User: The target is an AsnC family transcriptional regulator from Candidatus Nitrosotenuis uzonensis.

Target sequence: MPIPQRRSDSVSENQDGEQSKLFVLVTCFEGKTKEAVEEIRKISTVTDIKETDGQYDILVTLESDSNEELKKALVYKLRKIKAIRGTLTLRSSDDLGLLG

Starting minibinder: DEVEIIAELVLEGFSIDEVIAIAKEFKRNKGLKSVIADIFIRYEDGSTYNFIITIDKNDNITIKFEGDDYYGEATPERDENGKPYLKLKLRKKQ

Here is the predicted structure of the unmutated complex.
């Protein structure tokens, strides 16, 4: 089986990652927002949590020196929280910061 | 083996039109050439789905689905009542 040569820990994704941020919009199952906030707080890369009114329940900010750490926090920690119904993450393919 | 499945998936919690609008505004406000919206959805039966929406520098929109056994593309559509859903065109990973 061929293994894709994705260099996630090389210059392609995290070379400008001294400070990388990820903004995540979160929706929760009915009545579960407080439970979700408590679980989100346990994630070490989370630097801000704002509860919101409207179509999204929580806005989460994650920060790390490593894009790989942000991806792991999103996939293996944030998305495992049972109180969370959905997440929307916005990022740029030109999110190297230097190109605009 | 290629498997092409056209399936309807009703989005709950996220309107695809609203996600696209939010992503375009983010792209404009940050001065980005392109933007990726990464959507994760969990249903009450425990099933999960991940969708990747790419809006390129010319505002062309591509929607991709990625899972363990399948990958493919999704097309936003509306039913007779105007309710949004995604029509999936999947290929098996082999």
């Amino acid at each position: 089986m061929p293994i894709p040569q994705r260099r996630s820990d090389s210059v392609s994704e995290n070379q400008d990652g001294e400070q990388s941020k990820l903004f995540v919009l979160v929706t929760c199952f009915e009545g579960k927002t407080k439970e979700a906030v408590e679980e989100i707080r346990k994630i070490s890369t989370v630097t801000d949590i704002k509860e919101t009114d409207g179509q999204y329940d929580i806005l989460v900010t994650l920060e790390s020196d490593s894009n790989e750490e942000l991806k792991k926090a999103l996939v293996y920690k944030l998305r495992k929280i049972k109180a969370i119904r959905g997440t929307l993450t916005l990022r740029s393919s030109d999110d190297l910061g230097l190109l605009g | 083996d290629e498997v092409e499945i056209i399936a309807e998936l009703v989005l709950e919690g996220f309107s695809i039109d609203e996600v696209i609008a939010i992503a375009k505004e983010f792209k404009r406000n940050k001065g980005l050439k392109s933007v990726i919206a990464d959507i994760f959805i969990r249903y009450e039966d425990g099933s999960t789905y991940n969708f990747i929406i790419t809006i390129d520098k010319n505002d062309n929109i591509t929607i991709k689905f990625e899972g363990d056994d399948y990958y493919g593309e999704a097309t936003p559509e509306r039913d007779e009542n105007g309710k949004p859903y995604l029509k999936l065109k999947l290929r098996k990973k082999q």

All structures and effects on binding here are a model's predictions, not measurements.

How does the binder fare with glutamate 12 to aspartate, alanine 37 to threonine, isoleucine 39 to leucine and arginine 42 to valine?

Model: It is far less likely to bind, by the model, so the starting design remains the template. Binder Arg42 originally hydrogen-bonds to the backbone of target Arg79, Ile81 and Ile84, which valine's side chain cannot do, and shortening Glu12 may break its salt bridge to target Arg85. The candidate cannot be placed reliably, so these explanations are tentative.

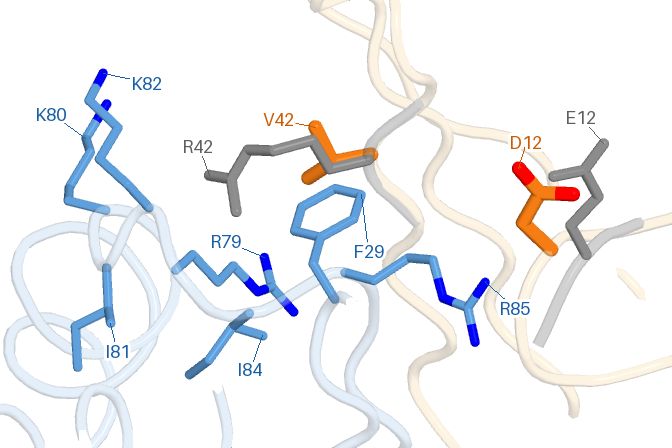
Arginine 42 to valine and glutamate 12 to aspartate, old side chains gray and new ones orange, with target residues including Arg79, Ile84 and Arg85 in blue. Each close-up shows one of several predicted models, with close polar atoms joined by dashes; only those that persist from model to model count as bonds in the text.

User: What about phenylalanine 26 to tyrosine, isoleucine 36 to valine, phenylalanine 40 to tryptophan and glutamate 44 to lysine?

Model: This candidate comes out ahead in the prediction and becomes the template. Tyr26 keeps target Leu90 and adds Ile3, while the larger Trp40 ring reaches target Gly86 as well as Arg79. Val36 retains the backbone pairing with target Arg91 but loses Ser93, and Lys44 only grazes target Phe29. Broader aromatic contact may explain the gain, though no mutation is isolated.

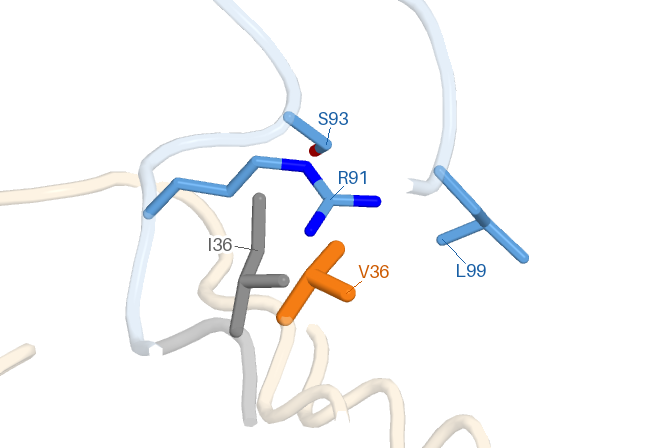
Isoleucine 36 to valine, with target Arg91, Ser93 and Leu99.

User: And glutamate 12 to threonine, glutamate 18 to glutamine, alanine 37 to leucine and aspartate 38 to glutamate?

Model: That is a large predicted loss, with no dependable structure for the complex. In the template, Asp38 forms salt bridges with target Arg79 and Arg91. Glutamate's extra length might misplace that charge, or Leu37 might crowd the paired strands, but the cause is uncertain.

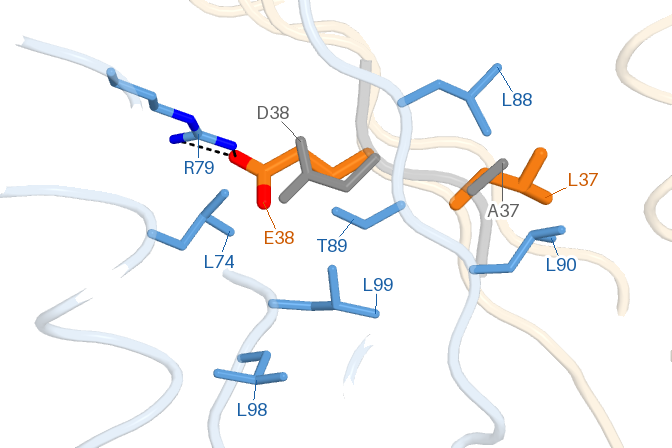
Aspartate 38 to glutamate and alanine 37 to leucine, with target Arg79, Leu88, Thr89 and Leu90.

User: What does glutamate 18 to aspartate do alone?

Model: It is predicted to be harmful. Binder Glu18 lies against target Gln55 and hydrogen-bonds to it, whereas aspartate, one carbon shorter, scarcely reaches. The salt bridge from binder Asp38 to target Arg91 also disappears. Since the charge is unchanged, length probably matters.

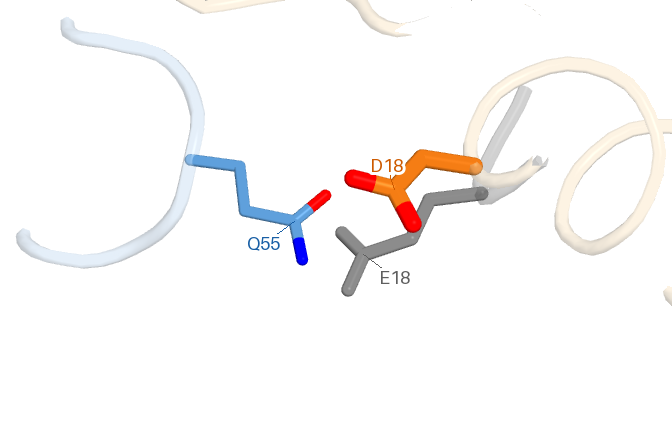
Glutamate 18 to aspartate, beside target Gln55.

User: How about phenylalanine 14 to isoleucine, leucine 32 to glutamine, lysine 33 to asparagine and isoleucine 52 to tyrosine?

Model: Together they are predicted to be harmless but bring no gain, so the template stays. The binder loses Phe14's contacts with target Thr27 and Gly86 through Leu88, and Leu32's with Ser92. Meanwhile, its Asn33 hydrogen-bonds to target Asp94 and its Lys30 gains a salt bridge to target Asp95, possibly compensating.

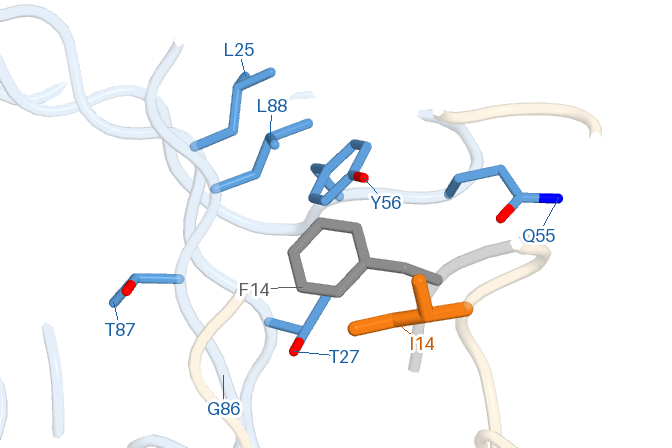
Phenylalanine 14 to isoleucine, with target Thr27, Gln55 and Gly86 through Leu88.

User: What happens with isoleucine 22 to leucine?

Model: The model finds this candidate more likely to bind, and it becomes the template. On the binder's first helix, Ile22 touches target Met1, while Leu22 settles against target Ile3 and Leu90. Moving the branch one carbon outward seems to suit this hydrophobic patch without adding bulk.

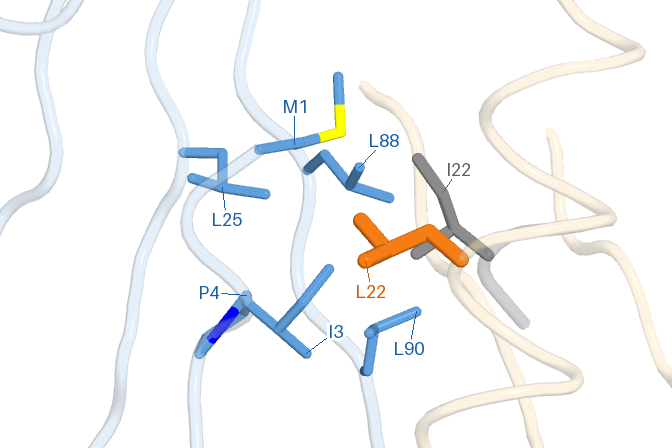
Isoleucine 22 to leucine, with target Met1, Ile3 and Leu90.

User: On this template, what comes of glutamate 18 to aspartate?

Model: It comes out behind in the prediction again. Here Glu18 rests against target Gln55 without a hydrogen bond, and Asp18 largely gives up the contact. Reach therefore appears useful even without that bond.

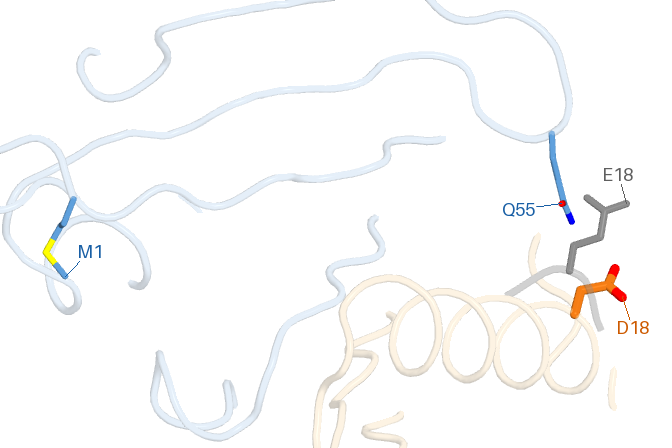
Glutamate 18 to aspartate, with target Met1 and Gln55.

User: What about phenylalanine 14 to leucine, alanine 23 to leucine, lysine 30 to alanine and valine 35 to leucine?

Model: The predicted loss is large. Leu14 lacks the ring's contacts with the target strands, and Ala30 loses lysine's hold on target Gln5 and the Arg6 backbone. Although Leu35 meets target Leu90, the whole binder shifts, with its Glu18, Val19 and Leu22 all losing contacts. Weakening both ends of the helix may permit that movement.

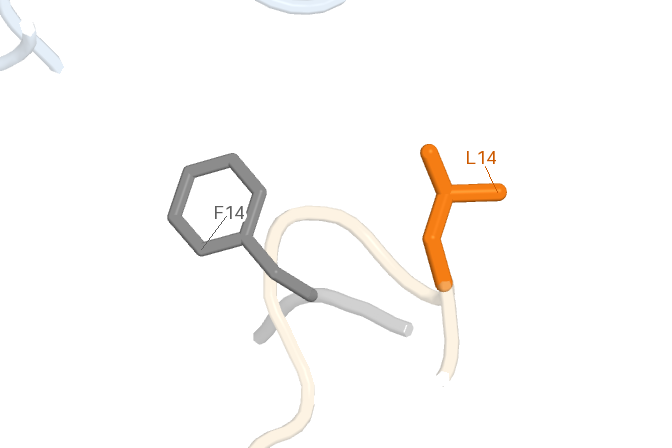
Phenylalanine 14 to leucine, with the old binder overlaid on the new pose and no target residue near enough to draw.

User: And alanine 23 to leucine, glutamate 25 to aspartate, valine 36 to isoleucine and lysine 44 to leucine?

Model: This candidate is less likely to bind, by the model. Leu23 hardly engages target Leu90, much like alanine, and Ile36 keeps the backbone pairing with target Arg91. Leu44 gains contact with target Phe29, but the shorter Asp25 loses target Ile3, which may contribute to the decline.

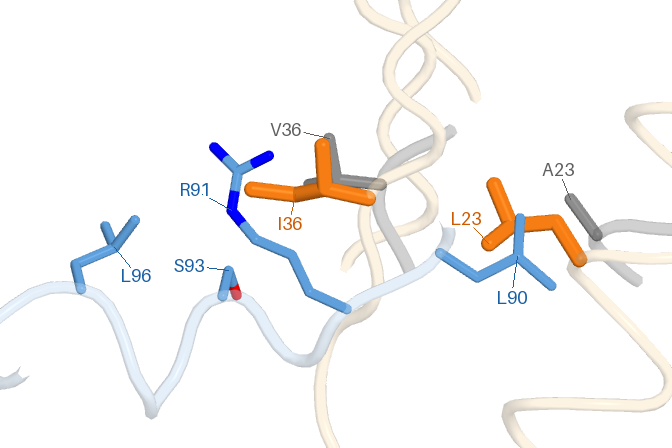
Valine 36 to isoleucine and alanine 23 to leucine, with target Leu90, Arg91 and Ser93.

User: How does glutamate 73 to threonine fare?

Model: It is a predicted loss. Neither side chain makes lasting contact with the target. Elsewhere, binder Leu22 loses target Ile3 and binder Glu18 gains a hydrogen bond to Gln55, but the contacts offer no clear explanation.

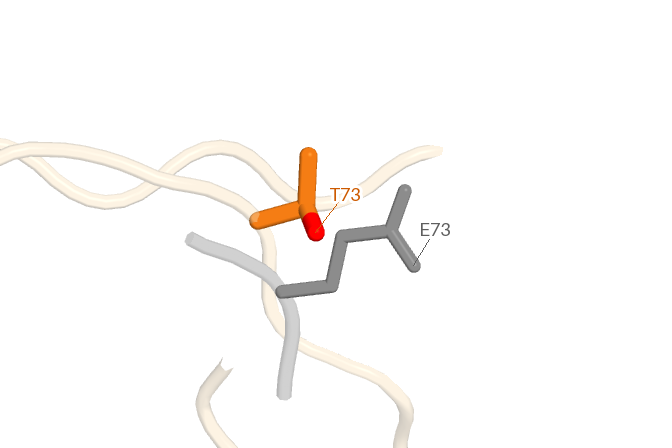
Glutamate 73 to threonine, with no target residue close enough to show.

User: What about aspartate 38 to valine?

Model: This mutation is predicted to be very harmful. Val38 preserves the backbone hydrogen bond with target Thr89 but loses the salt bridges to Arg79 and Arg91, and binder Arg42 leaves target Phe29. Strand pairing apparently cannot make up for removing the negative charge between those target arginines.

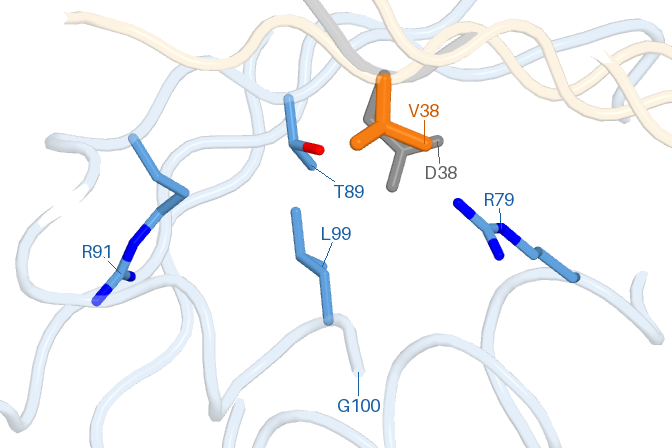
Aspartate 38 to valine, with target Arg79, Thr89 and Arg91.

User: And phenylalanine 14 to isoleucine, glutamate 18 to glutamine, alanine 23 to serine and lysine 30 to valine?

Model: They come out far behind in the prediction. Ile14 only brushes the target, Gln18 slips from target Gln55, and Val30 loses target Gln5 and Arg6, while Ser23 stays marginal. The earlier, harmless candidate with Ile14 has new contacts from Lys30 and Asn33, so missing compensation may be the difference.

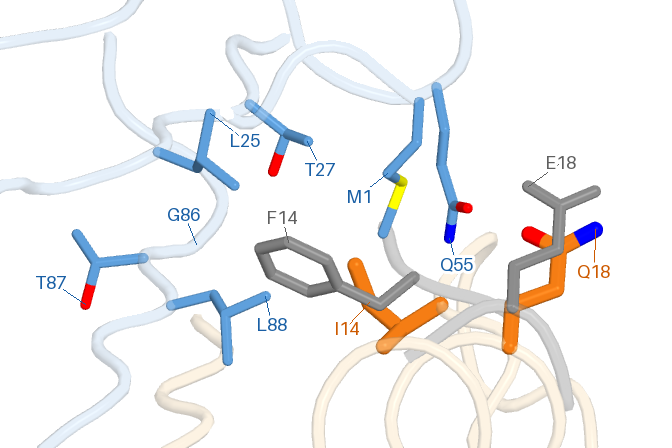
Phenylalanine 14 to isoleucine and glutamate 18 to glutamine, with target Thr27, Gln55 and Leu88.

User: What does tyrosine 26 to arginine do?

Model: By the model, it makes binding much less likely. Tyr26 lies against target Leu90 and Arg91, whereas Arg26 keeps only Leu90, and binder Leu22 loses target Ile3. A flat ring probably fits here better than a flexible chain that brings positive charge near a target arginine.

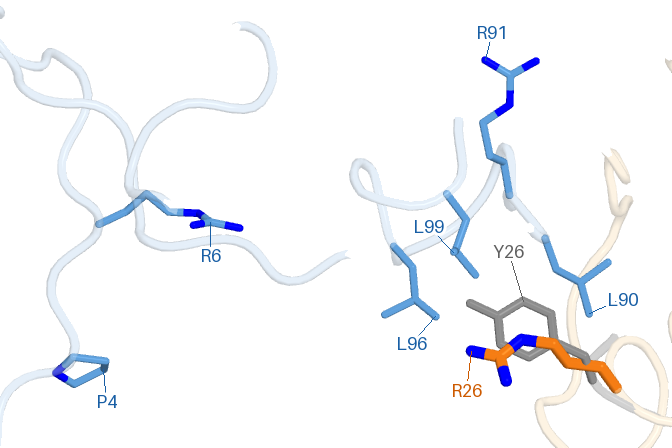
Tyrosine 26 to arginine, with target Arg6, Leu90 and Arg91.

User: How about glutamate 12 to methionine, phenylalanine 14 to tyrosine, lysine 30 to histidine and asparagine 50 to glutamine?

Model: The combination is a large predicted loss. Met12 takes over target Gly86 and Thr87, while Tyr14 sits against target Gln55 and Leu88, leaving Thr27. His30 loses target Gln5 and Arg6, and Gln50 remains peripheral. The displaced ring and the lost lysine contacts are both plausible causes.

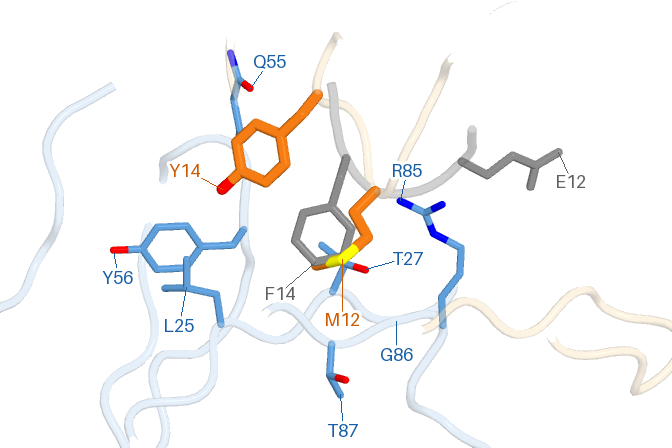
Phenylalanine 14 to tyrosine and glutamate 12 to methionine, with target Thr27, Gln55, Gly86 and Thr87.

User: What about phenylalanine 14 to tyrosine, tryptophan 40 to tyrosine, arginine 42 to phenylalanine and isoleucine 52 to serine?

Model: This candidate falls far behind in the prediction. Tyr14 gains hydrogen bonds to the backbone of target Leu25 and Gly86, but Phe42 cannot reproduce arginine's bonds to target Arg79, Ile81 and Ile84. Tyr40 loses target Gly86, Ser52 stays off the interface, and binder Asp38 loses its salt bridge to Arg79. The losses around target Arg79 may outweigh the new bonds.

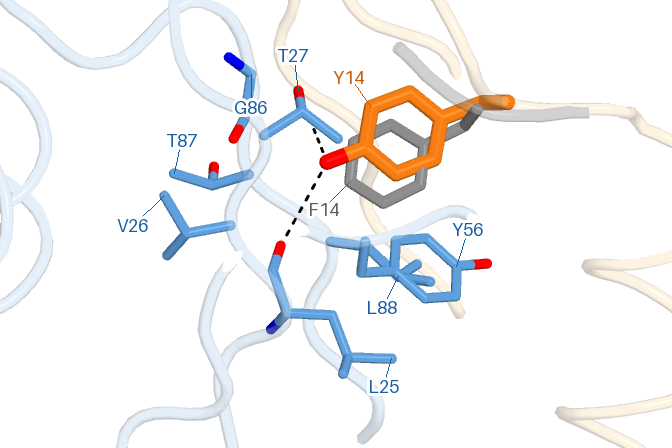
Phenylalanine 14 to tyrosine, with target Leu25, Thr27, Tyr56 and Gly86.

User: And glutamate 25 to methionine, leucine 32 to tryptophan, aspartate 38 to alanine and arginine 42 to glutamine?

Model: These are predicted to be harmful together. Met25 loses target Ile3, Ala38 forfeits the salt bridges, and Gln42 keeps bonds to target Ile84 and Arg85 but not Arg79 or Ile81. Trp32, however, spreads across target Phe23 and Leu90 through Ser92. That may help explain why the loss is milder than with Val38 alone.

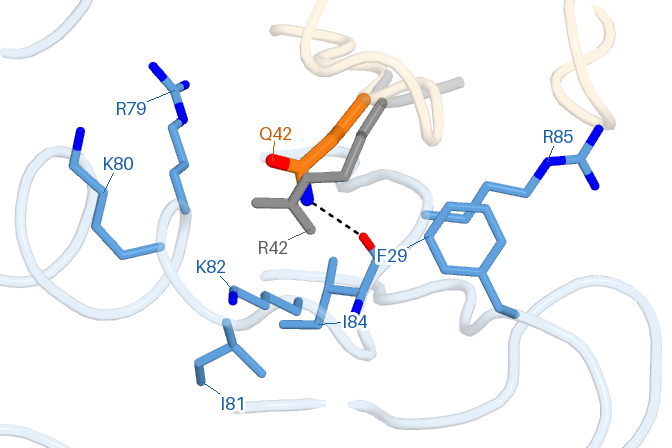
Arginine 42 to glutamine, with target Arg79, Ile81, Ile84 and Arg85.

User: What happens with leucine 22 to phenylalanine?

Model: A large predicted loss follows. Phe22 keeps target Leu90 but trades Ile3 for Leu88, and binder Glu18 parts from target Gln55. With isoleucine also trailing leucine, this site seems to select for shape as well as hydrophobicity.

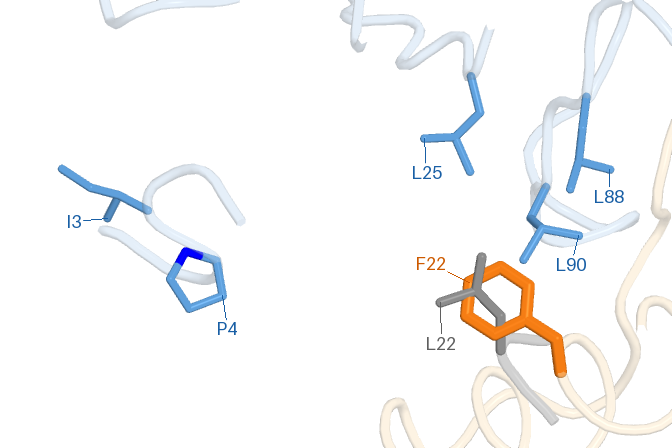
Leucine 22 to phenylalanine, with target Ile3, Leu88 and Leu90.

User: How does isoleucine 39 to lysine do?

Model: It is less likely to bind, by the model. Lys39 makes fuller contact with target Leu88 than isoleucine does, but binder Phe14 loses target Gly86, Thr87 and Leu88. The long lysine may gain its contact by displacing a more useful neighbour.

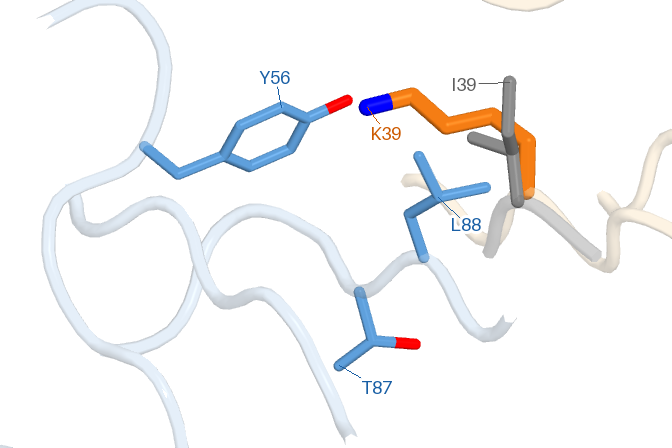
Isoleucine 39 to lysine, with target Tyr56, Thr87 and Leu88.

User: And glutamate 18 to asparagine?

Model: The prediction puts it behind the template. Asn18 only skims target Gln55, and binder Leu22 loses target Ile3. Neutral asparagine and charged aspartate both fall short, which again points to glutamate's length.

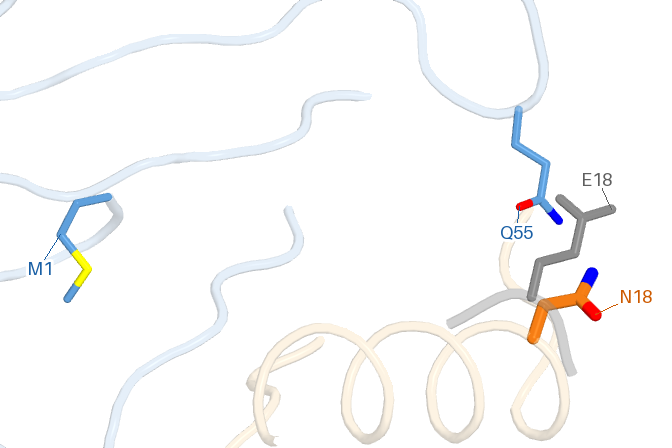
Glutamate 18 to asparagine, with target Met1 and Gln55.

User: Which design is best overall?

Model: It is the template carrying isoleucine 22 to leucine, phenylalanine 26 to tyrosine, isoleucine 36 to valine, phenylalanine 40 to tryptophan and glutamate 44 to lysine. The model places it far ahead of the start and is confident in its interface.

Final sequence: DEVEIIAELVLEGFSIDEVIALAKEYKRNKGLKSVVADIWIRYKDGSTYNFIITIDKNDNITIKFEGDDYYGEATPERDENGKPYLKLKLRKKQ

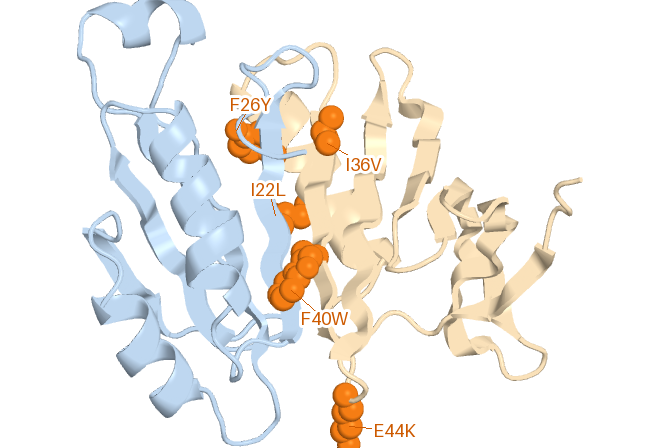
The whole final complex, with the target pale blue, the binder pale orange and side chains that differ from the start as orange spheres.

User: What does this target want from a binder?

Model: The predictions favor a binder strand whose positions 36, 38, 40 and 42 pair with the backbone of target Arg91, Thr89, Thr87 and Arg85. Along it, they favor Asp38 between target Arg79 and Arg91. The best design also has a compact Val36, a broad Trp40 against target Arg79, and Arg42 donating hydrogen bonds to the target backbone, though support for these comes only from combined mutations.

On the binder's helix, the model prefers Leu22 against target Ile3 and Leu90, an aromatic Tyr26 against Leu90 and Arg91, and a Glu18 long enough to reach Gln55. Binder Phe14 and Lys30 appear to secure the ends, at the target's strands and N-terminal loop respectively, and every candidate replacing both is a large predicted loss.

The predictions argue against shortening binder position 18, placing phenylalanine at 22, adding positive charge at 26 or 39, or removing the negative charge at 38. Any new contact is best weighed against those it displaces.